The target was a thioredoxin family protein from Gammaproteobacteria.

Target sequence: PGDGGRRRQGDVDDAFAEAADSGKPVLLYWGAVWCPPCNQLKAGLFKDPAFIALTSKFVPVYLDGDEEGAQAWGERFGVRGYPTLIVLDPQRNEITRVAGGNDAAELTRALTVAAGRRSAVA

Starting binder sequence: PNFFKGDDFDFREEADFMEEFEDKVKKYAKKNGKVTLKEAMKMMKEFYKENGEEISDSQMTAVLMILFFDEVLEEANQ

Here is the predicted structure of the unmutated complex.
């Protein structure tokens, strides 16, 4: 249950509990400060207010590739490299993933479809 | 664990920022019976400015489309 203010501060399980309360899907994003395409996304797409608004339709979790916990979750989800973005429903069923790259249009389209508000597109 | 480091990117804080704005607009609309696109854009510009940020008109339109409507906001003010 949602800890009354506790966030998904590195705990994927907490994010799914929050997702169950809110009905929002979970957005898992693996990245790292040493990852050049991740840095390109942070410098561009991730600063775009439209993209930020889109992420607010999800329960987002940043998984830092330098942390062993994030690496362990990455193994569970079959993450092979960074950046990788996976969207799951509150019951942990995978809706979509985008792996390997920094294609802003692809990421935006994937999240738009997954948010369900725009599912008639794509 | 895997906390955001709080440096140049915080996925959760950015999402919460937008949700806070969304809630402000919804409250305004409930109190006034409606909100026009023009009013929502002014509210967004003020909200961004209060947080030391800027946002263009085209960006505001895209944000409002995502936050509030599957359909485009009604053009209640013109």
């Amino acid at each position: 249950p949602g800890d009354g203010g506790r966030r998904r501060q590195g705990d994927v399980d907490d994010a799914f509990a929050e997702a169950a309360d809110s009905g929002k899907p979970v957005l898992l994003y693996w990245g790292a400060v040493w990852c050049p395409p991740c840095n390109q996304l942070k410098a561009g797409l991730f600063k775009d207010p439209a993209f930020i608004a889109l992420t607010s339709k999800f329960v987002p979790v940043y998984l830092d590739g330098d942390e062993e916990g994030a690496q362990a979750w990455g193994e569970r989800f079959g993450v092979r490299g960074y950046p990788t973005l996976i969207v799951l429903d509150p019951q942990r069923n995978e809706i979509t993933r985008v792996a390997g790259g920094n294609d802003a249009a692809e990421l935006t389209r994937a999240l738009t479809v997954a948010a369900g508000r725009r599912s008639a597109v794509a | 664990p895997n906390f955001f480091k709080g440096d140049d990117f915080d996925f959760r804080e950015e999402a919460d920022f937008m949700e806070e704005f969304e809630d402000k607009v919804k409250k305004y609309a409930k109190k006034n019976g409606k909100v026009t696109l023009k009013e929502a854009m002014k509210m967004m510009k003020e909200f961004y400015k209060e947080n030391g940020e800027e946002i263009s008109d085209s960006q505001m339109t895209a944000v409002l489309m995502i936050l509030f409507f599957d359909e485009v906001l009604e053009e209640a003010n013109q």

All structures, and all gains or losses in binding, were computed rather than measured.

## Candidate 1

A15I enlarged a binder helix 1 residue lying against target S56 and P60, and L67Q replaced a helix 4 leucine contacting target A53 and K57. When both were applied, predicted binding went down, so the starting sequence remained the working design. The binder shifted, I15 kept only target S56, and Q67 merely grazed the target. Crowding at position 15 or lost nonpolar contact at 67 may have been responsible.

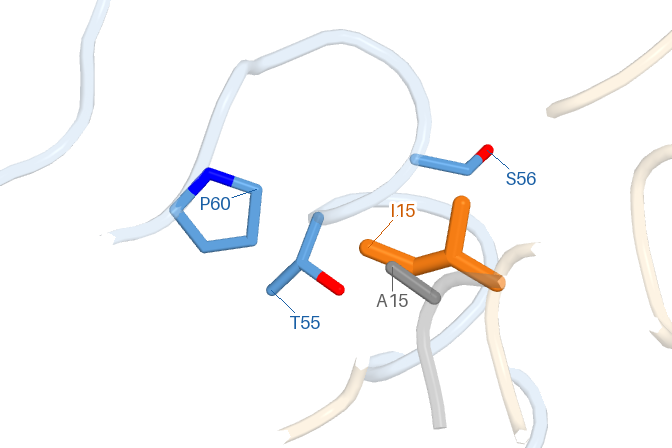
Binder A15I near target T55, S56 and P60, with the old side chain gray, the new one orange and target residues blue. Here and below, any dashes link polar atoms that lie close in one sampled model; the text goes by what most predictions agree on, which may be fewer bonds.

## Candidate 2

I66M changed a helix 4 residue touching target A50, A53 and L54, while T36S (loop) and D70K (helix 4) altered residues without stable contacts. Together they made predicted binding weaker. M66 kept the same partners, but the binder moved and its V63 lost target A53. Flexible methionine may have seated the helix less well than branched isoleucine.

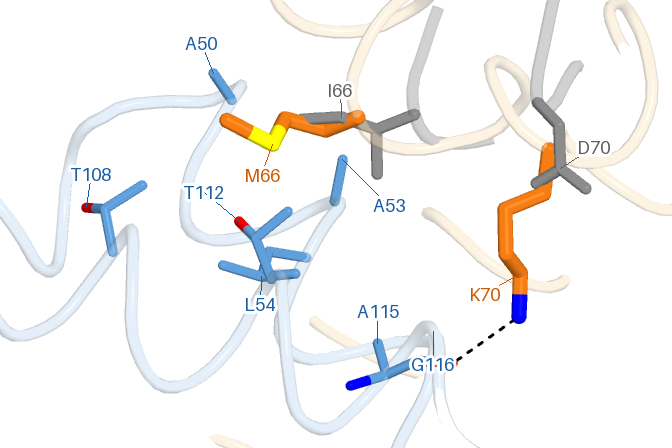
Binder I66M and D70K, with target residues including A50, A53 and L54.

## Candidate 3

F11M replaced a helix 1 ring contacting target Y29, F46, T55 and P60, and V63P replaced a helix 4 valine on target P49 and A53. The variant performed better than the working design in prediction, and both substitutions were carried forward. In a shifted pose, M11 exchanged target T55 for L27, and P63 met target P49 and A50. Methionine may have followed the hydrophobic surface more closely than a rigid ring, and proline often suits the start of a helix.

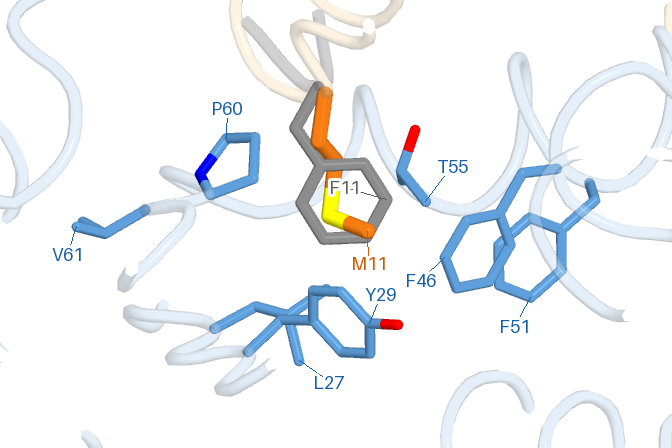
Binder F11M, with target residues including L27, Y29, F46 and P60.

## Candidate 4

In helix 1, A15T changed the alanine on target S56 and P60, and E20K reversed a charge outside the interface. The modelled variant seemed to bind far less strongly than the working design. T15 kept both contacts and added a hydrogen bond to target T55, so the contacts did not explain the loss. Threonine's low helix propensity was one possible cause.

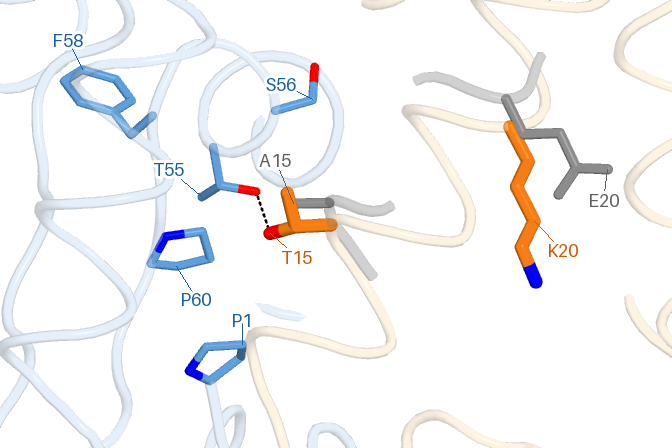
Binder A15T and E20K, with target residues including T55, S56 and P60.

## Candidate 5

M11F restored phenylalanine where methionine touched target L27, Y29, F46 and P60. It came with F4P, at a loop residue on target I52, and Y28F, at a noncontacting helix 1 site. With these substitutions, binding was expected to decrease relative to the working design. The pose changed, F11 reached target T55 and Y62 but not L27, and P4 held no lasting contact. Either lost hydrophobic contact could have mattered.

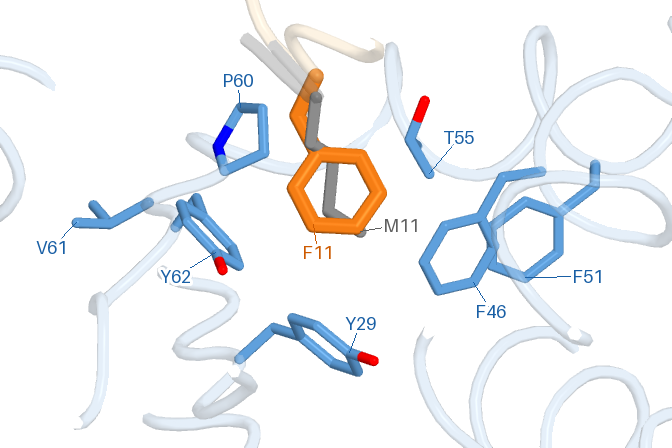
Binder M11F, with target residues including Y29, F46, T55 and Y62.

## Candidate 6

E14M replaced a helix 1 glutamate resting on target I52, while K45R and F47H changed noncontacting helix 2 residues. The binder bearing all three was predicted to stick better and became the working design. M14 reached target F46, F51 and I52. Binder F3 gained target I52 and binder A15 gained target T55, although binder E22 lost its salt bridge to target K57. Replacing a charge with a nonpolar chain probably suited this hydrophobic patch, though E14M was not tested alone.

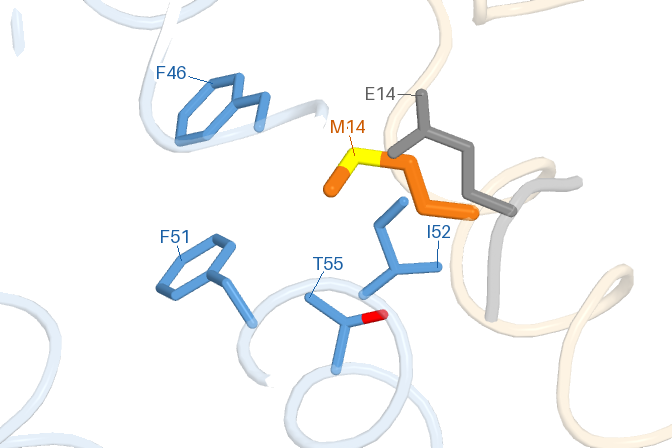
Binder E14M with target F46, F51, I52 and T55.

## Candidate 7

M11A shortened the methionine on target L27, Y29, F46 and P60, and P63M replaced the proline on target P49 and A50. When the pair was applied, predicted binding fell sharply. No reliable pose emerged, so new contacts could not be assigned. Alanine presumably left the hydrophobic surface uncovered, and losing the proline may have added to the cost.

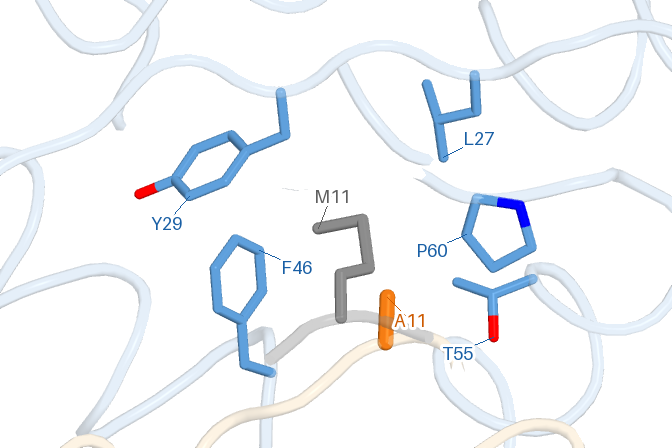
Binder M11A with target L27, Y29, F46, T55 and P60.

## Candidate 8

Q59L changed a helix 3 residue that only brushed target P49, and P63Y put a large ring where proline met target P49 and A50. The two made predicted binding much weaker. The binder could not be placed with confidence. Tyrosine may have been too bulky for the close approach to this target helix.

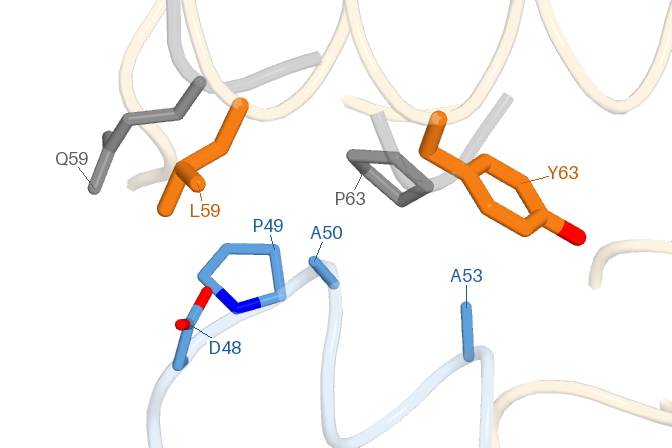
Binder P63Y and Q59L overlaid on the earlier design's pose, with target D48, P49, A50 and A53.

## Candidate 9

Y48F removed the hydroxyl from a helix 2 residue on target P49, and A62L enlarged a loop residue in marginal contact with target A50. Computationally, the variant performed worse against the target than the working design. F48 added target I52, L62 settled against target A50, and binder I66 gained target L54. These added contacts did not account for the decline.

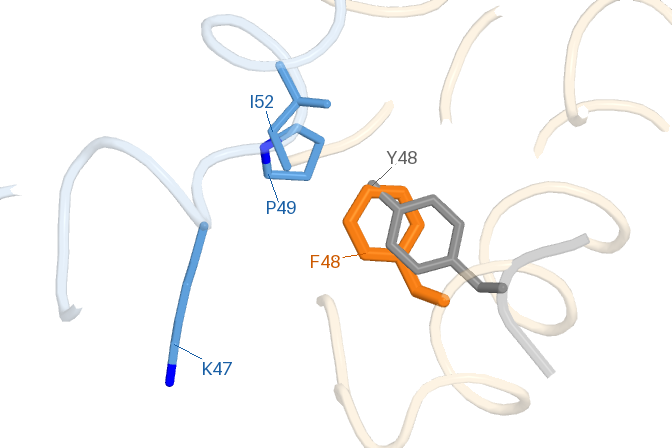
Binder Y48F with target K47, P49 and I52.

## Candidate 10

E19R reversed the charge of a helix 1 glutamate paired with target K24, and D70K again changed a noncontacting residue. In the prediction, the variant seemed to bind about as strongly as the working design, which was retained. R19 lost the salt bridge and only skimmed target S56, suggesting that the charge pair contributed little.

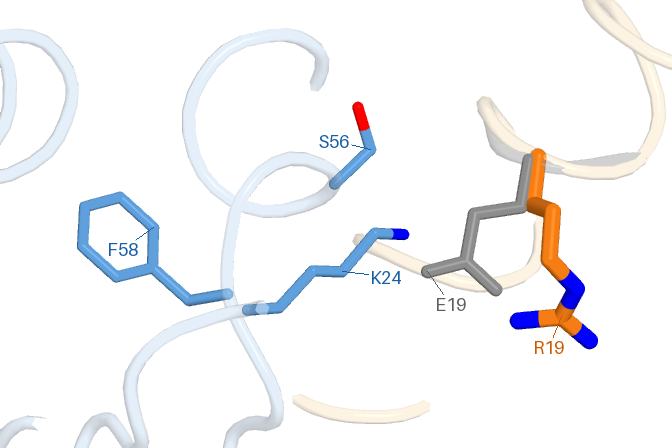
Binder E19R with target K24, S56 and F58.

## Candidate 11

F4E put a charge in place of the loop ring on target I52, E19D shortened the partner of target K24, and P63Y replaced the proline on target P49 and A50. With all three, binding was expected to decrease greatly relative to the working design. No dependable pose was obtained. P63Y was shared with candidate 8, which cast suspicion on the tyrosine without isolating it.

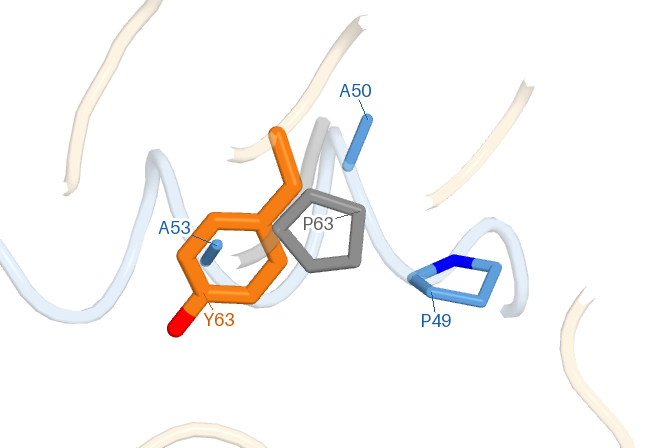
Binder P63Y with target P49, A50 and A53.

## Candidate 12

Two binder loop residues were changed: G6E at a noncontacting glycine, and I55K at an isoleucine on target P49. The binder bearing them was predicted to stick far worse than the working design. K55 still touched target P49, and binder M60 and I66 gained contacts, but binder F9 lost target Y29. A charge may have been poorly tolerated against nonpolar proline, or the first loop may have needed glycine's flexibility.

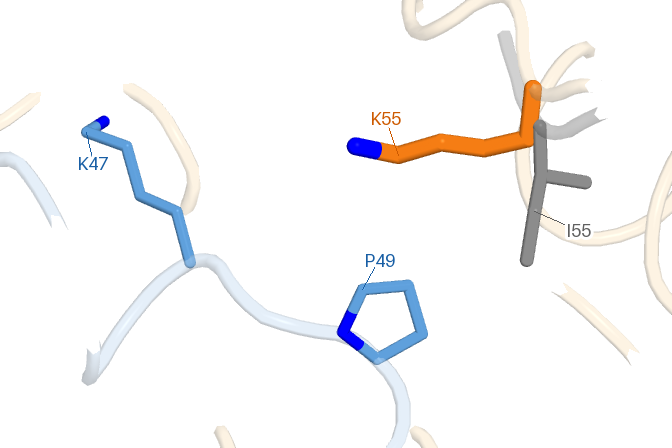
Binder I55K with target K47 and P49.

## Candidate 13

M11L introduced a branched chain where methionine touched target L27, Y29, F46 and P60, and A62L enlarged the alanine near target A50. When both were applied, computed binding went down. L11 kept only target Y29 and P60, and L62 made no persistent contact. Leucine, although also hydrophobic, probably lacked methionine's reach.

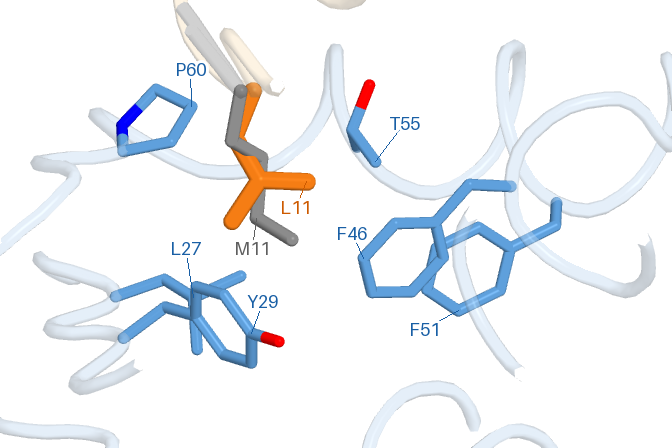
Binder M11L, with target residues including L27, Y29, F46 and P60.

## Candidate 14

M14L changed the methionine on target F46, F51 and I52, and A15Y enlarged the alanine against target T55, S56 and P60. This pair made predicted binding far weaker. L14 retained only target I52. Y15 formed hydrogen bonds to target E18 and K24, but binder F9 lost target Y29 and Y62. The new polar contacts apparently could not offset the lost hydrophobic packing.

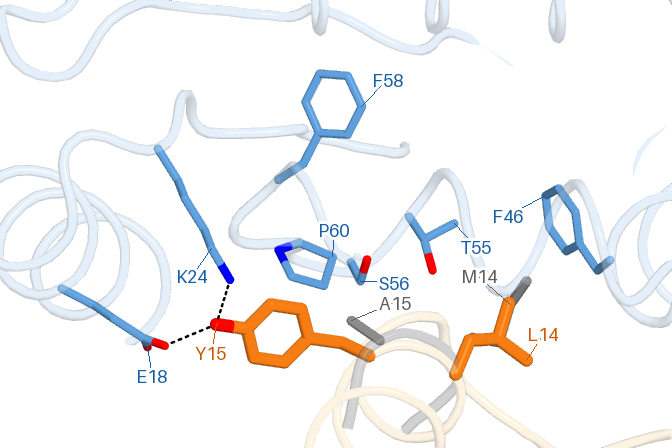
Binder A15Y and M14L, with target residues including E18, K24, F46 and P60.

## Candidate 15

F4R replaced the loop phenylalanine on target I52, and E19K replaced the glutamate paired with target K24. Against the target, the modelled variant performed worse than the working design. R4 lay against the similarly charged target K47, and K19 lost the salt bridge, although binder D8 formed one with target R6. Since charge reversal at 19 had been tolerated in candidate 10, repulsion or lost packing at position 4 was the likelier cause.

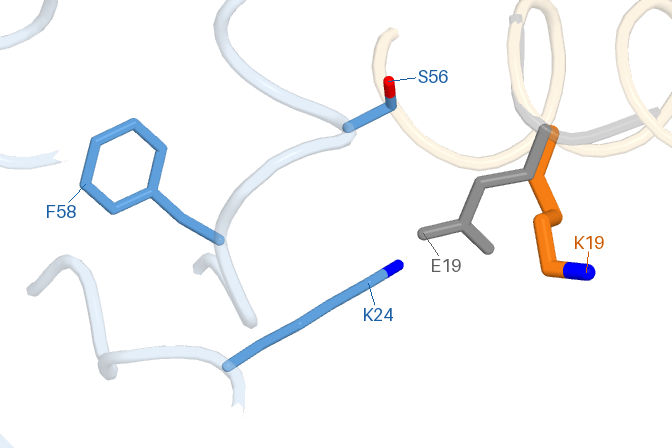
Binder E19K with target K24, S56 and F58.

## Candidate 16

R12T replaced a helix 1 arginine that paired with target E18 and touched target P60. It was combined with A15I, facing target T55, S56 and P60, and P63D, facing target P49 and A50. The variant seemed, by computation, to bind far less strongly than the working design. The binder moved, leaving T12 on target R6, I15 on target P60 alone and D63 without a stable partner. Binder F3 and F9 also lost contacts, suggesting a broadly unseated interface.

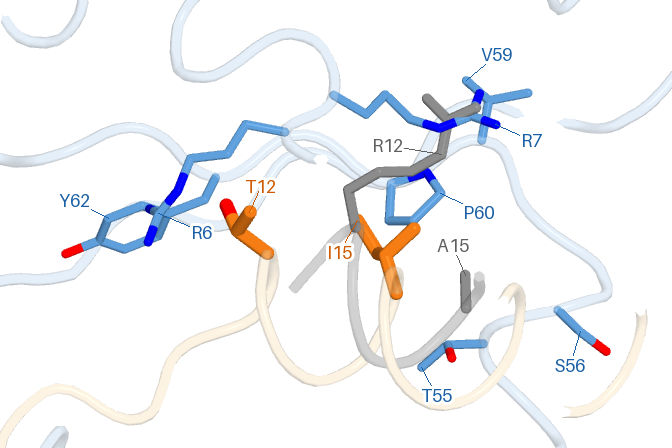
Binder A15I and R12T, with target residues including R6, T55, S56 and P60.

## Candidate 17

M11G removed the side chain on target L27, Y29, F46 and P60. In helix 4, I66K replaced a residue on target A50, A53 and K57, and L67E one on target A53. Once these were included, binding was expected to decrease relative to the working design. G11 scarcely reached target T55 and P60, and neither new charge found a steady partner. Loss of nonpolar contact from both helices was the probable reason.

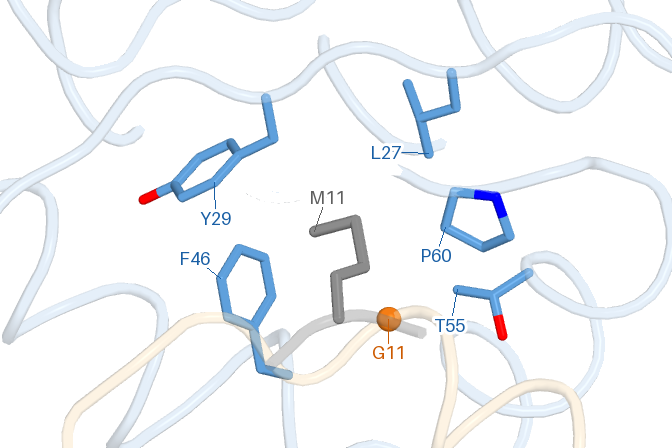
Binder M11G with target L27, Y29, F46, T55 and P60.

## Candidate 18

E19Y replaced the glutamate paired with target K24, and L67T replaced the leucine on target A53. The binder bearing both was predicted to stick better than the working design and succeeded it. Y19 lay against target S56 and hydrogen-bonded to the backbone of target F58, while T67 had no stable contact and binder M18 lost target P49. Tyrosine's ring and hydroxyl may together have offered more than the salt bridge, although the two substitutions were not separated.

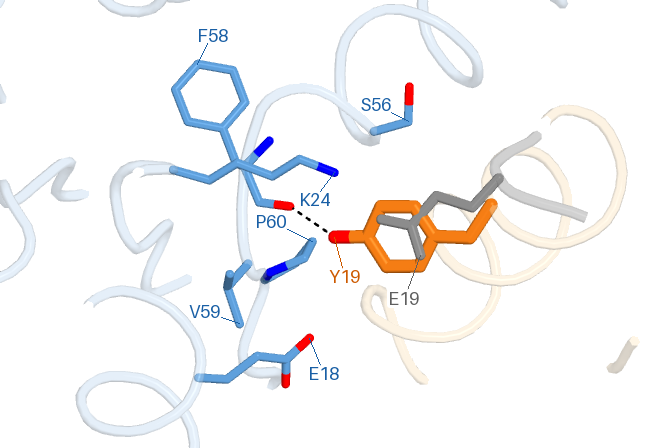
Binder E19Y, with target residues including K24, S56 and F58.

## Candidate 19

In helix 1, M14F replaced the methionine on target F46, F51 and I52, and E22N replaced a glutamate hydrogen-bonded to target S56. When these were applied, predicted binding dropped steeply. The pose was too uncertain to assign contacts. A rigid ring may not have fitted where methionine could bend, though the change at 22 could also have contributed.

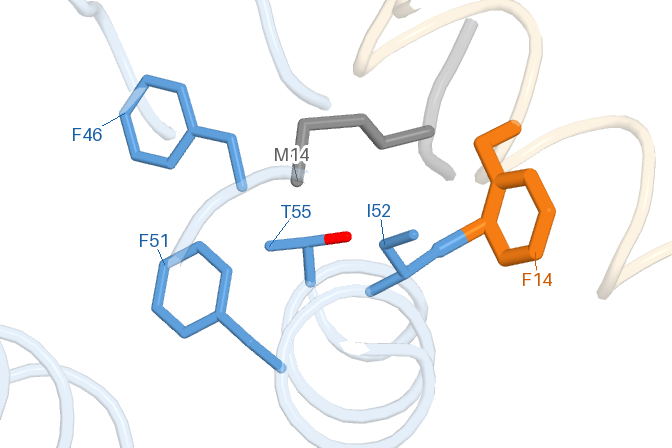
Binder M14F with target F46, F51, I52 and T55.

## Resulting design

The best design overall was candidate 18, which carried F11M, E14M, E19Y, K45R, F47H, V63P and L67T. It was predicted to bind far better than the starting design, with a confidently modelled interface.

Final binder sequence: PNFFKGDDFDMREMADFMYEFEDKVKKYAKKNGKVTLKEAMKMMREHYKENGEEISDSQMTAPLMITFFDEVLEEANQ

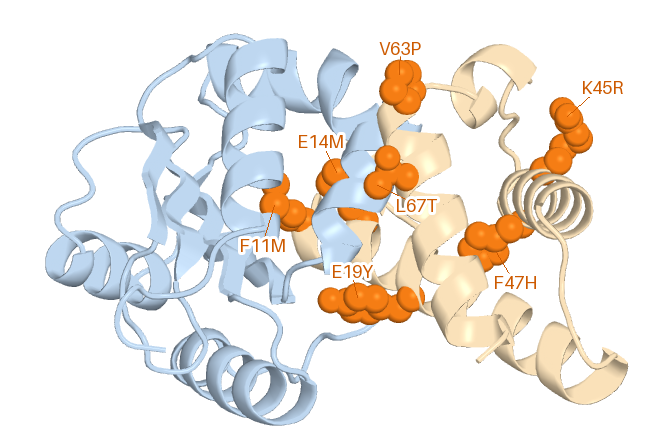
The whole final complex, with the target pale blue, the binder pale orange and side chains differing from the start as orange spheres.

## What the predictions favored

The predictions favored a binder whose first helix and preceding loop covered the target's hydrophobic surface. Long, flexible methionines suited binder position 11, against target L27, Y29, F46 and P60, and position 14, against target F46, F51 and I52, with aromatic support from binder F3 and F9. Small alanine suited position 15, and tyrosine at 19 reached target S56 and F58. Binder R12 and E71 formed salt bridges with target E18 and K57, respectively. Binder M18, Y48, I55, M65 and F68 supplied largely nonpolar cover for the target helix from P49 to A53. Proline was favored at 63, perhaps for backbone shape, since it was not among the final contacts.

Because substitutions always came in groups, these preferences remained inferences. The predictions disfavored variants with leucine or phenylalanine at binder positions 11 or 14, a truncated side chain at 11, larger residues at 15, or methionine, tyrosine or aspartate at 63. They also disfavored those with charges at binder positions 4, 55 or 66, where nonpolar side chains had met nonpolar target residues.